Student: This site mixes exposed hydrophobic side chains on short helices with loops bearing acidic groups. How does a nanobody cover the greasy part while satisfying its polar neighbours? The target is a carrier domain-containing protein from Chloroflexota.

Target sequence: MPSQIDQPLVEEIQALLADAMKVPIEMVTADLTFGDLPQWDSLGHMEILMRLEEKYGVEVNAETIARLVSIPEILQFLKENEHE

Starting nanobody: QVQLVESGGGLVQAGGSLRLSCAASGRIEDVDFIGWFRQAQGKEREFVATIALREPATYYTNSVKGRFTISRDDATNTVYLQMNSLKPEDTAIYYCAAFDFRFDREYGYPEVEIYWGQGTQVTVSS

Predicted starting complex, target first:
């Protein structure tokens, strides 16, 4: 479970994923992982990555395509990779 | 098991155009996307554009939107990158890449395999 300090960011990520996958926010749990929903498939994955690039400046590359496969991983990456 | 051969790189003046080609062969039935990455000197390899092989979907990094167009010819299994309005910042080695999204339900974790071409140099002079 993310800490209470992370809660606003987790909620932002959940909203971003729900919009990218076109599913109700209730289906996007804080521990959601690639493949848990049929809408998080290869197309959904690229849509999520493009939205992460747009909103947070995430560099899309081989590492992020392979790593950012769950909300916890996305949260951890955003916390680790703050760019000035 | 997937082979990618790039062509079309070269030297061009700023504002000019180039068209890159990526011919794919081998076990491409499991490939979800073919696309392009680029690597400028001293930098990490970054995503440029990709096209889905089974759906009409394309994705572009922000810095190339409106200038680059990715397309495919299914008869020849070839993916093209039309690069217009080129800038010196576009100078890089351009790599074709194929993405195979594997989901291993037995072990409970996803895996993405990326196959790479040899790269083709694009140099944009000012």
């Amino acid at each position: 479970m993310p800490s209470q300090i992370d809660q606003p960011l987790v909620e932002e990520i959940q909203a971003l994923l729900a919009d990218a996958m076109k599913v109700p926010i209730e289906m996007v749990t804080a521990d959601l992982t690639f493949g848990d929903l049929p809408q998080w498939d290869s197309l959904g994955h690229m849509e999520i990555l493009m939205r992460l690039e747009e909103k947070y400046g995430v560099e899309v590359n081989a590492e992020t395509i392979a790593r950012l496969v769950s909300i916890p991983e996305i949260l951890q990456f955003l916390k680790e990779n703050e760019h000035e | 098991q997937v082979q990618l051969v790039e062509s079309g790189g070269g030297l061009v003046q700023a504002g000019g155009s180039l068209r890159l080609s990526c011919a794919a062969s081998g076990r491409i039935e499991d490939v979800d996307f073919i696309g392009w990455f680029r690597q400028a000197q001293g930098k990490e390899r970054e995503f440029v554009a990709t096209i889905a092989l089974r759906e009409p979907a394309t994705y572009y990094t922000n810095s190339v939107k409106g200038r680059f167009t990715i397309s495919r010819d299914d008869a020849t299994n070839t993916v093209y990158l039309q690069m217009n309005s080129l800038k010196p910042e576009d100078t890089a080695i351009y790599y074709c890449a194929a993405f195979d999204f594997r989901f291993d339900r037995e072990y409970g974790y996803p895996e993405v395999e990326i196959y790479w071409g040899q790269g083709t140099q694009v140099t944009v002079s000012s």

Tutor: We can take that mutation by mutation, numbering each chain sequentially rather than by an antibody scheme. All structures and outcomes here are model predictions, so experiments might disagree.

Student: The starting sequence is our working design. Its F33, in CDR1, rests on target S42, L43 and M46. In CDR2, E55 contacts target L43 and A57 grazes it. Is F33Y+E55D+A57V favourable for binding?

Tutor: Unfavourable, in the prediction. Y33 hydrogen-bonds to the backbone of target S42 and L43, and V57 reaches that leucine, while the shorter D55 nearly loses it. No single mutation can be blamed yet.

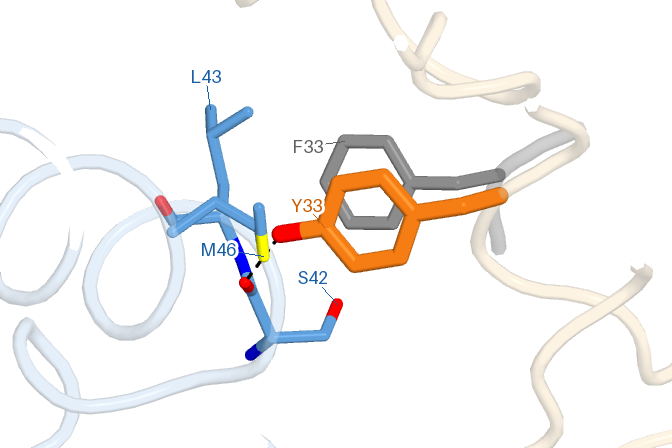
F33Y beside target S42, L43 and M46, with the old side chain gray, the new one orange and target residues blue. Dashes in these pictures mark polar contacts in a single prediction; the text goes by what most predictions agree on, which may be fewer bonds.

Student: Binder Y59, in CDR2, covers target M46 and M50 and hydrogen-bonds to the L43 backbone. With Y59R alone, would binding stay the same?

Tutor: No, it is predicted to decrease. Arginine forms a salt bridge with target E47 and keeps M50, but gives up M46 and the backbone bond. An exposed ion pair probably cannot replace a ring lying across both methionines.

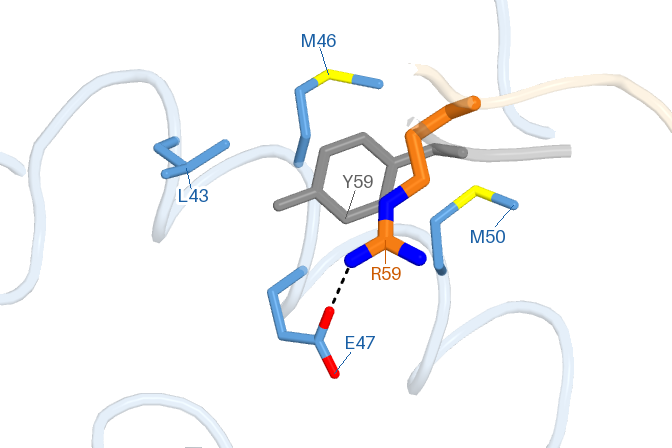
Y59R with target L43, M46, E47 and M50.

Student: Binder V31 has no lasting target contact, E55 touches target L43, and F103, in CDR3, lies against target F34 and G35. Is V31I+E55G+F103Y a stronger or weaker candidate?

Tutor: Neither; it looks equivalent in the model. Y103 keeps the same partners, while I31 and G55 make no stable contact. Unless effects cancel, the glutamate contributes little.

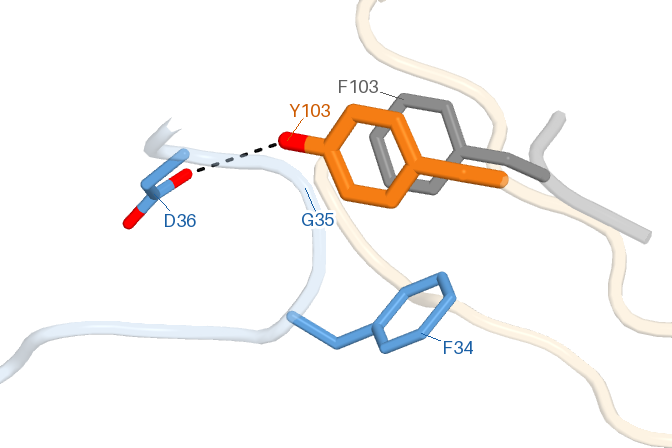
F103Y with target F34, G35 and D36.

Student: Back to binder F33, on target S42, L43 and M46. Does binding drop with F33W?

Tutor: No, predicted binding holds steady. Tryptophan keeps all three partners and adds hydrogen bonds to target S42, which may only repay the cost of taking those groups out of water.

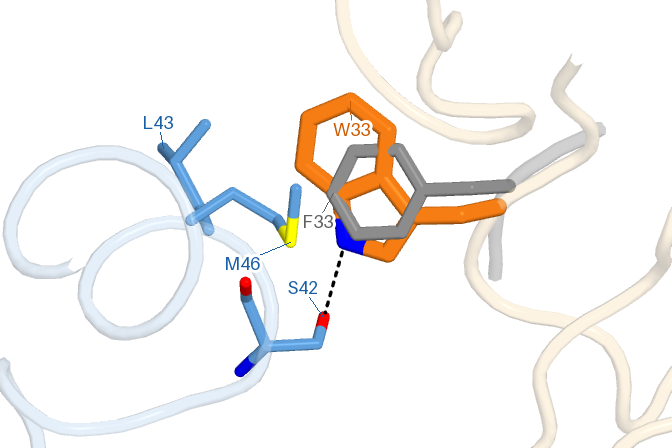
F33W with target S42, L43 and M46.

Student: Binder A57 only brushes target L43. Does A57R compromise binding?

Tutor: No, modelled binding is intact. Arginine lies against the leucine but finds no charged partner, and the extra contact seems worth little.

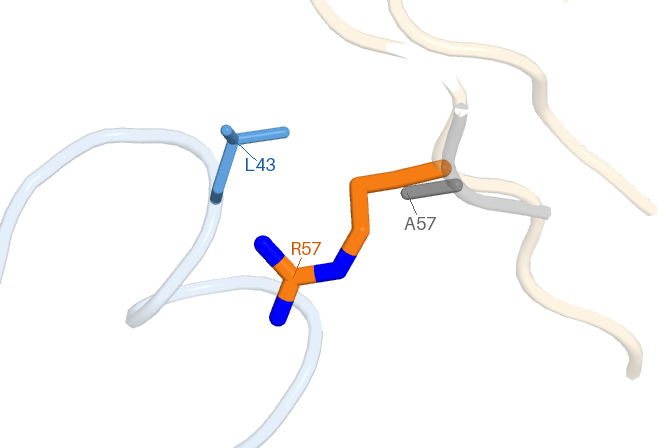
A57R with target L43.

Student: Binder P110, in CDR3, sits on target F34 and V69. Does P110R reduce binding?

Tutor: No, it is expected to hold. Arginine leaves target V69, but contacts T33 and F34, hydrogen-bonds to the F34 backbone and pairs with D36. The polar gains may just balance the lost hydrophobic contact.

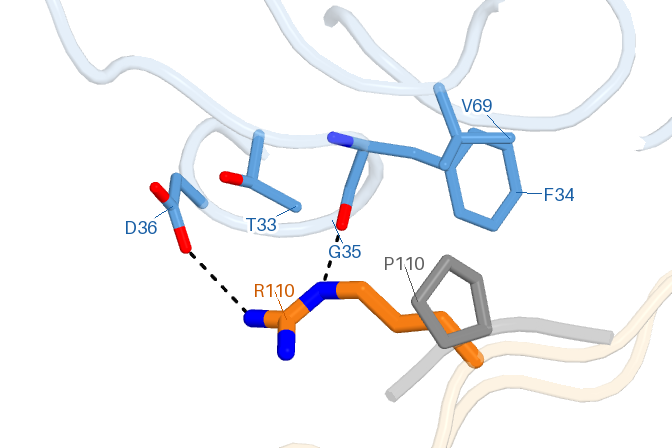
P110R with target T33, F34, G35, D36 and V69.

Student: Is F33Y favourable by itself, replacing the ring that meets target S42, L43 and M46?

Tutor: It is predicted to be unfavourable. Tyrosine retains target S42 and M46, loses L43 and shows no hydrogen bond this time. Since the larger tryptophan is tolerated, I suspect a poorly accommodated hydroxyl rather than bulk. This could also account for the earlier triple mutant's result.

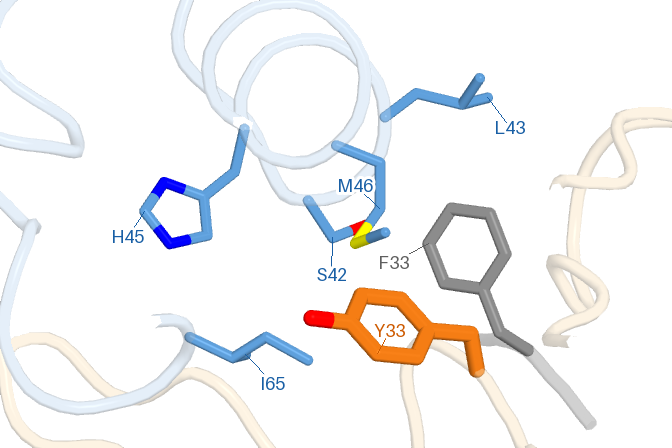
F33Y with target S42, L43, H45, M46 and I65.

Student: Binder F101, in CDR3, contacts target F34, S42 and H45. E55 touches target L43, and P110 target F34 and V69. Would E55D+F101M+P110R leave binding unchanged?

Tutor: No, the model has it decreasing. M101 loses target S42, D55 scarcely reaches L43, and R110 contacts only T33. P110R is neutral alone, so losing the ring at 101 is a plausible cause, though it is not isolated.

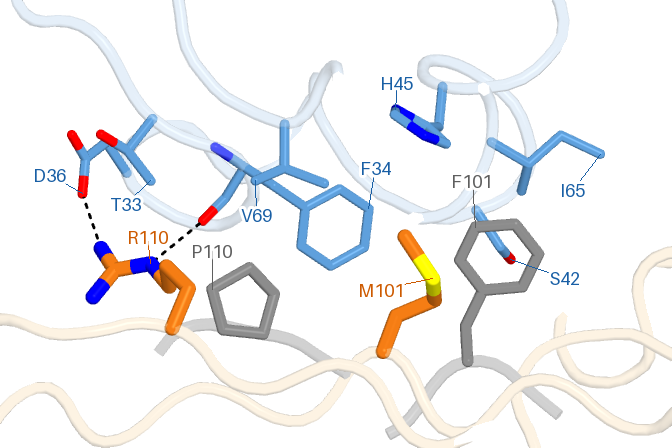
F101M+P110R with target T33, F34, D36, S42, H45, I65 and V69.

Student: Would P110A, trimming the proline on target F34 and V69, make a stronger or weaker candidate?

Tutor: Neither, by prediction. Alanine keeps only target F34, which suggests that the proline's ring and its contact with V69 are both dispensable.

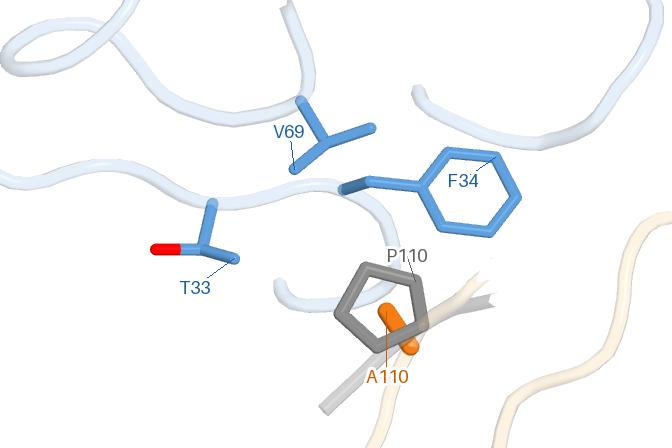
P110A with target T33, F34 and V69.

Student: Judge F33L, again replacing the ring on target S42, L43 and M46. Does binding drop?

Tutor: No, predicted binding climbs, and this becomes the working design. Leucine's main contact is target M46, but its neighbours adjust: binder D32 makes a backbone hydrogen bond with target S42, binder T50 reaches target M46, and framework F37 meets target A62. A compact nonpolar side chain may let the surrounding surfaces fit better.

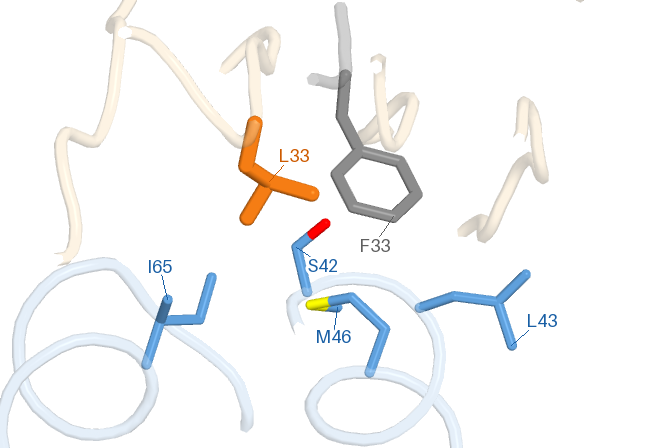
F33L with target S42, L43, M46 and I65.

Student: Binder A57 now contacts target L43, F103 lies on target F34 and G35, and Y107 has no lasting contact. Does A57G+F103Y+Y107T compromise binding?

Tutor: It doesn't; it strengthens computed binding, and all three join the working design. Y103 hydrogen-bonds to target D36, while T107 stays clear of the target. G57 mostly withdraws from target L43, and binder E55 and Y59 settle against it, though Y59 loses its backbone bond. The new hydrogen bond or the repacking might help, but the credit cannot be divided.

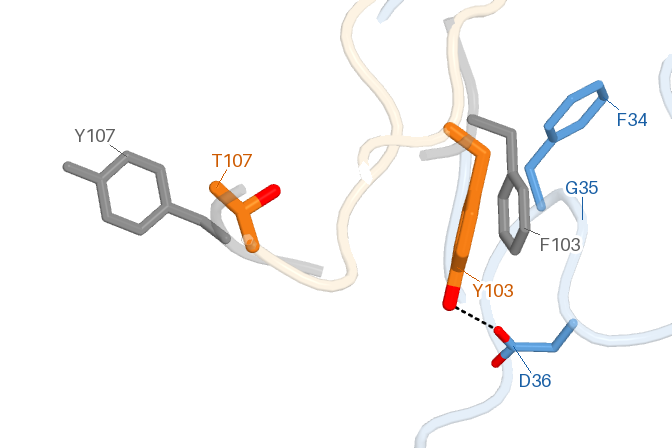
F103Y+Y107T with target F34, G35 and D36.

Student: Binder G108, in CDR3, just grazes target T33. Does G108R reduce binding?

Tutor: No, it holds in the model. Arginine forms salt bridges with target D31 and D36, yet brings no gain, perhaps because water already serves these acids well.

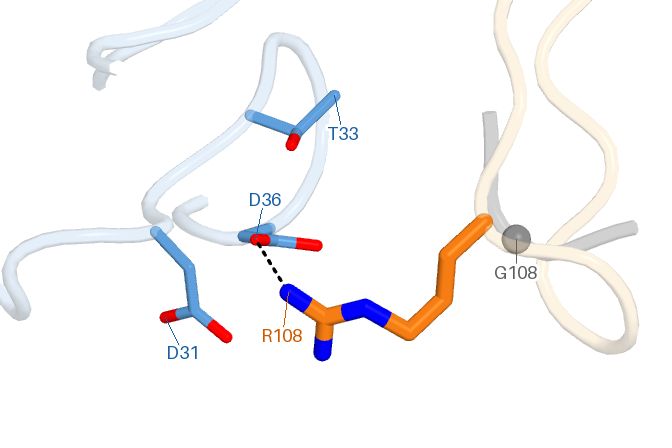
G108R with target D31, T33 and D36.

Student: Binder P56, in CDR2, is only just in reach of target L43. Is P56F favourable or unfavourable?

Tutor: Neither; the prediction looks neutral. The ring finds no stable partner on the target, so its hydrophobic surface presumably goes unused.

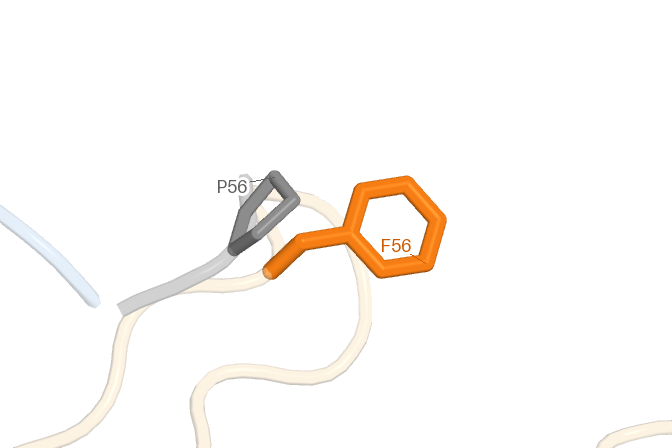
P56F, with no target residue near enough to be drawn.

Student: Binder F101 now sits against target F34, H45 and V69. If F101Q were the only difference, would binding remain the same?

Tutor: No, it is predicted to fall sharply, and the nanobody shifts on the target. Glutamine contacts target F34 and D41, leaving H45 and V69, and the three neighbouring contacts gained with F33L disappear. The phenyl ring probably anchors the interface, which would also fit the setback in the design containing F101M.

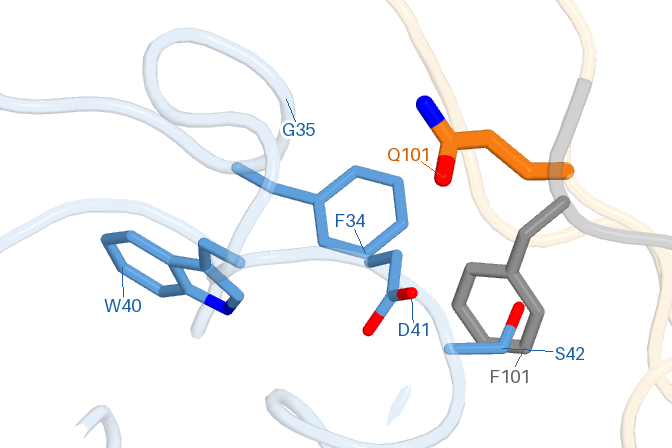
F101Q, with the old binder laid onto the new pose, beside target F34, G35, W40, D41 and S42.

Student: Binder Y103 hydrogen-bonds to target D36. Is Y103P a stronger or weaker candidate?

Tutor: Neither; it is modelled as equivalent, although proline makes no lasting target contact. That casts doubt on the D36 bond as the reason A57G+F103Y+Y107T helps. The working design keeps tyrosine.

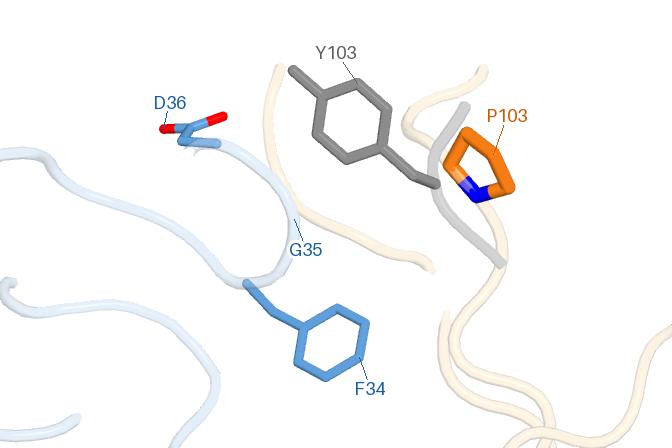
Y103P with target F34, G35 and D36.

Student: Binder E55 rests on target L43. Does binding drop with E55R?

Tutor: No, it climbs in the prediction, and R55 enters the working design. Arginine keeps target L43, forms a salt bridge with D41 and hydrogen-bonds to the Q39 backbone. Simply removing the acid, in the design containing E55G, shows no gain, so the likely benefit is adding polar partners while preserving the packing.

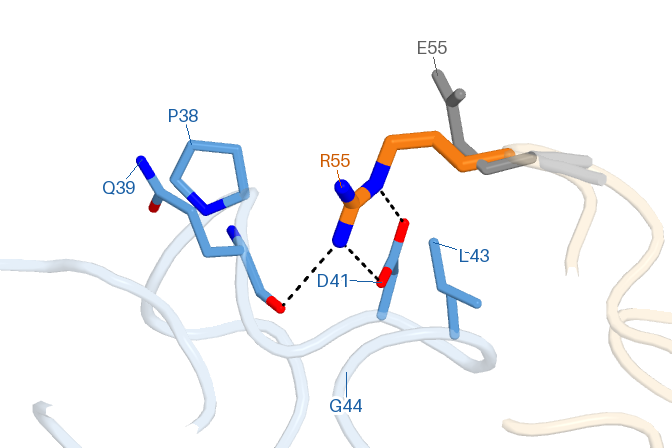
E55R with target P38, Q39, D41, L43 and G44.

Student: Binder V112, in CDR3, sits on target A66. Does V112Y compromise binding?

Tutor: Yes, predicted binding is badly compromised. Tyrosine still touches target A66, while binder F99 and F101 gain contacts along that helix and P110 loses target T33. These changes hardly explain so large a loss, though the ring may be too bulky to sit there without disturbing the loop.

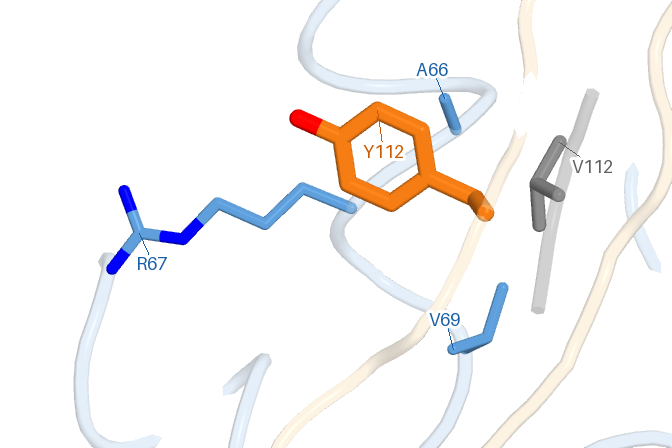
V112Y with target A66, R67 and V69.

Student: Binder P110 now contacts target T33 and V69. In this setting, does P110R reduce binding?

Tutor: No, computed binding holds again. Arginine keeps both partners and adds packing and a backbone hydrogen bond with target F34. The position seems permissive, with little to gain from extra contacts.

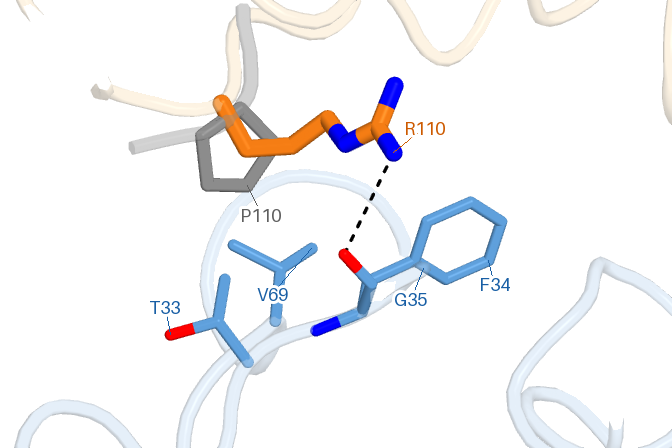
P110R with target T33, F34, G35 and V69.

Student: Binder D32 has its backbone bond with target S42, R55 engages target Q39, D41 and L43, and V112 touches target A66. Is D32E+R55H+V112P favourable?

Tutor: Unfavourable, the model says. E32 keeps the backbone bond, and P112 stays on target A66. H55 retains target L43, but has only a hydrogen bond to D41 and none to Q39. Losing the salt bridge is a reasonable suspect, although proline could also strain CDR3.

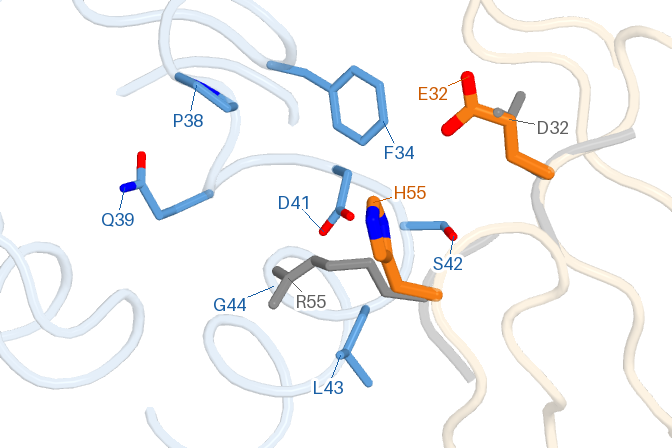
R55H+D32E with target F34, P38, Q39, D41, S42, L43 and G44.

Student: Which design comes out best overall?

Tutor: The one carrying F33L+E55R+A57G+F103Y+Y107T. It is predicted to bind far better than the start, with a confidently modelled interface.

Its sequence: QVQLVESGGGLVQAGGSLRLSCAASGRIEDVDLIGWFRQAQGKEREFVATIALRRPGTYYTNSVKGRFTISRDDATNTVYLQMNSLKPEDTAIYYCAAFDFRYDRETGYPEVEIYWGQGTQVTVSS

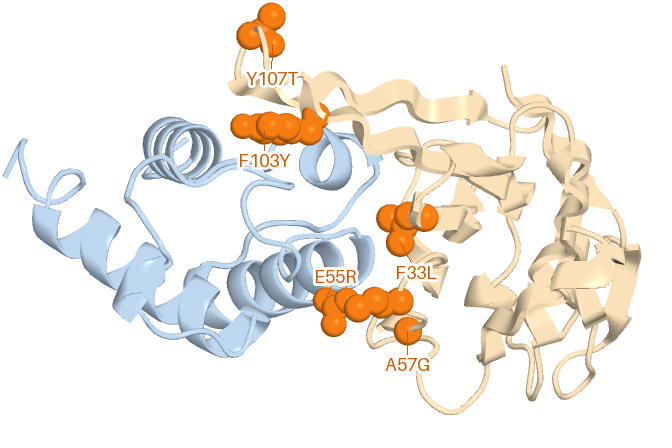
The whole final complex, with the target pale blue, the binder pale orange and side chains that differ from the start as orange spheres.

Student: So what does this target want from a binder?

Tutor: The predictions favour a closely fitted hydrophobic core. They prefer leucine at binder position 33 against target M46, phenylalanine at 101 against target F34, H45 and V69, and tyrosine at 59 across target M46 and M50. A small side chain such as valine suits binder position 112, facing target A66. Binder F37, F47 and F99 also cover the target's helices, though no mutation tests them.

At the edge, they favour arginine at binder position 55, where it reaches target D41 and the Q39 backbone while lying on L43. Other added salt bridges bring no predicted gain, and binder positions 56, 57, 103, 108 and 110 tolerate the replacements tried singly. What the predictions advise against is tyrosine at binder positions 33 or 112, glutamine at 101, and trading the ring at 59 for arginine's charge.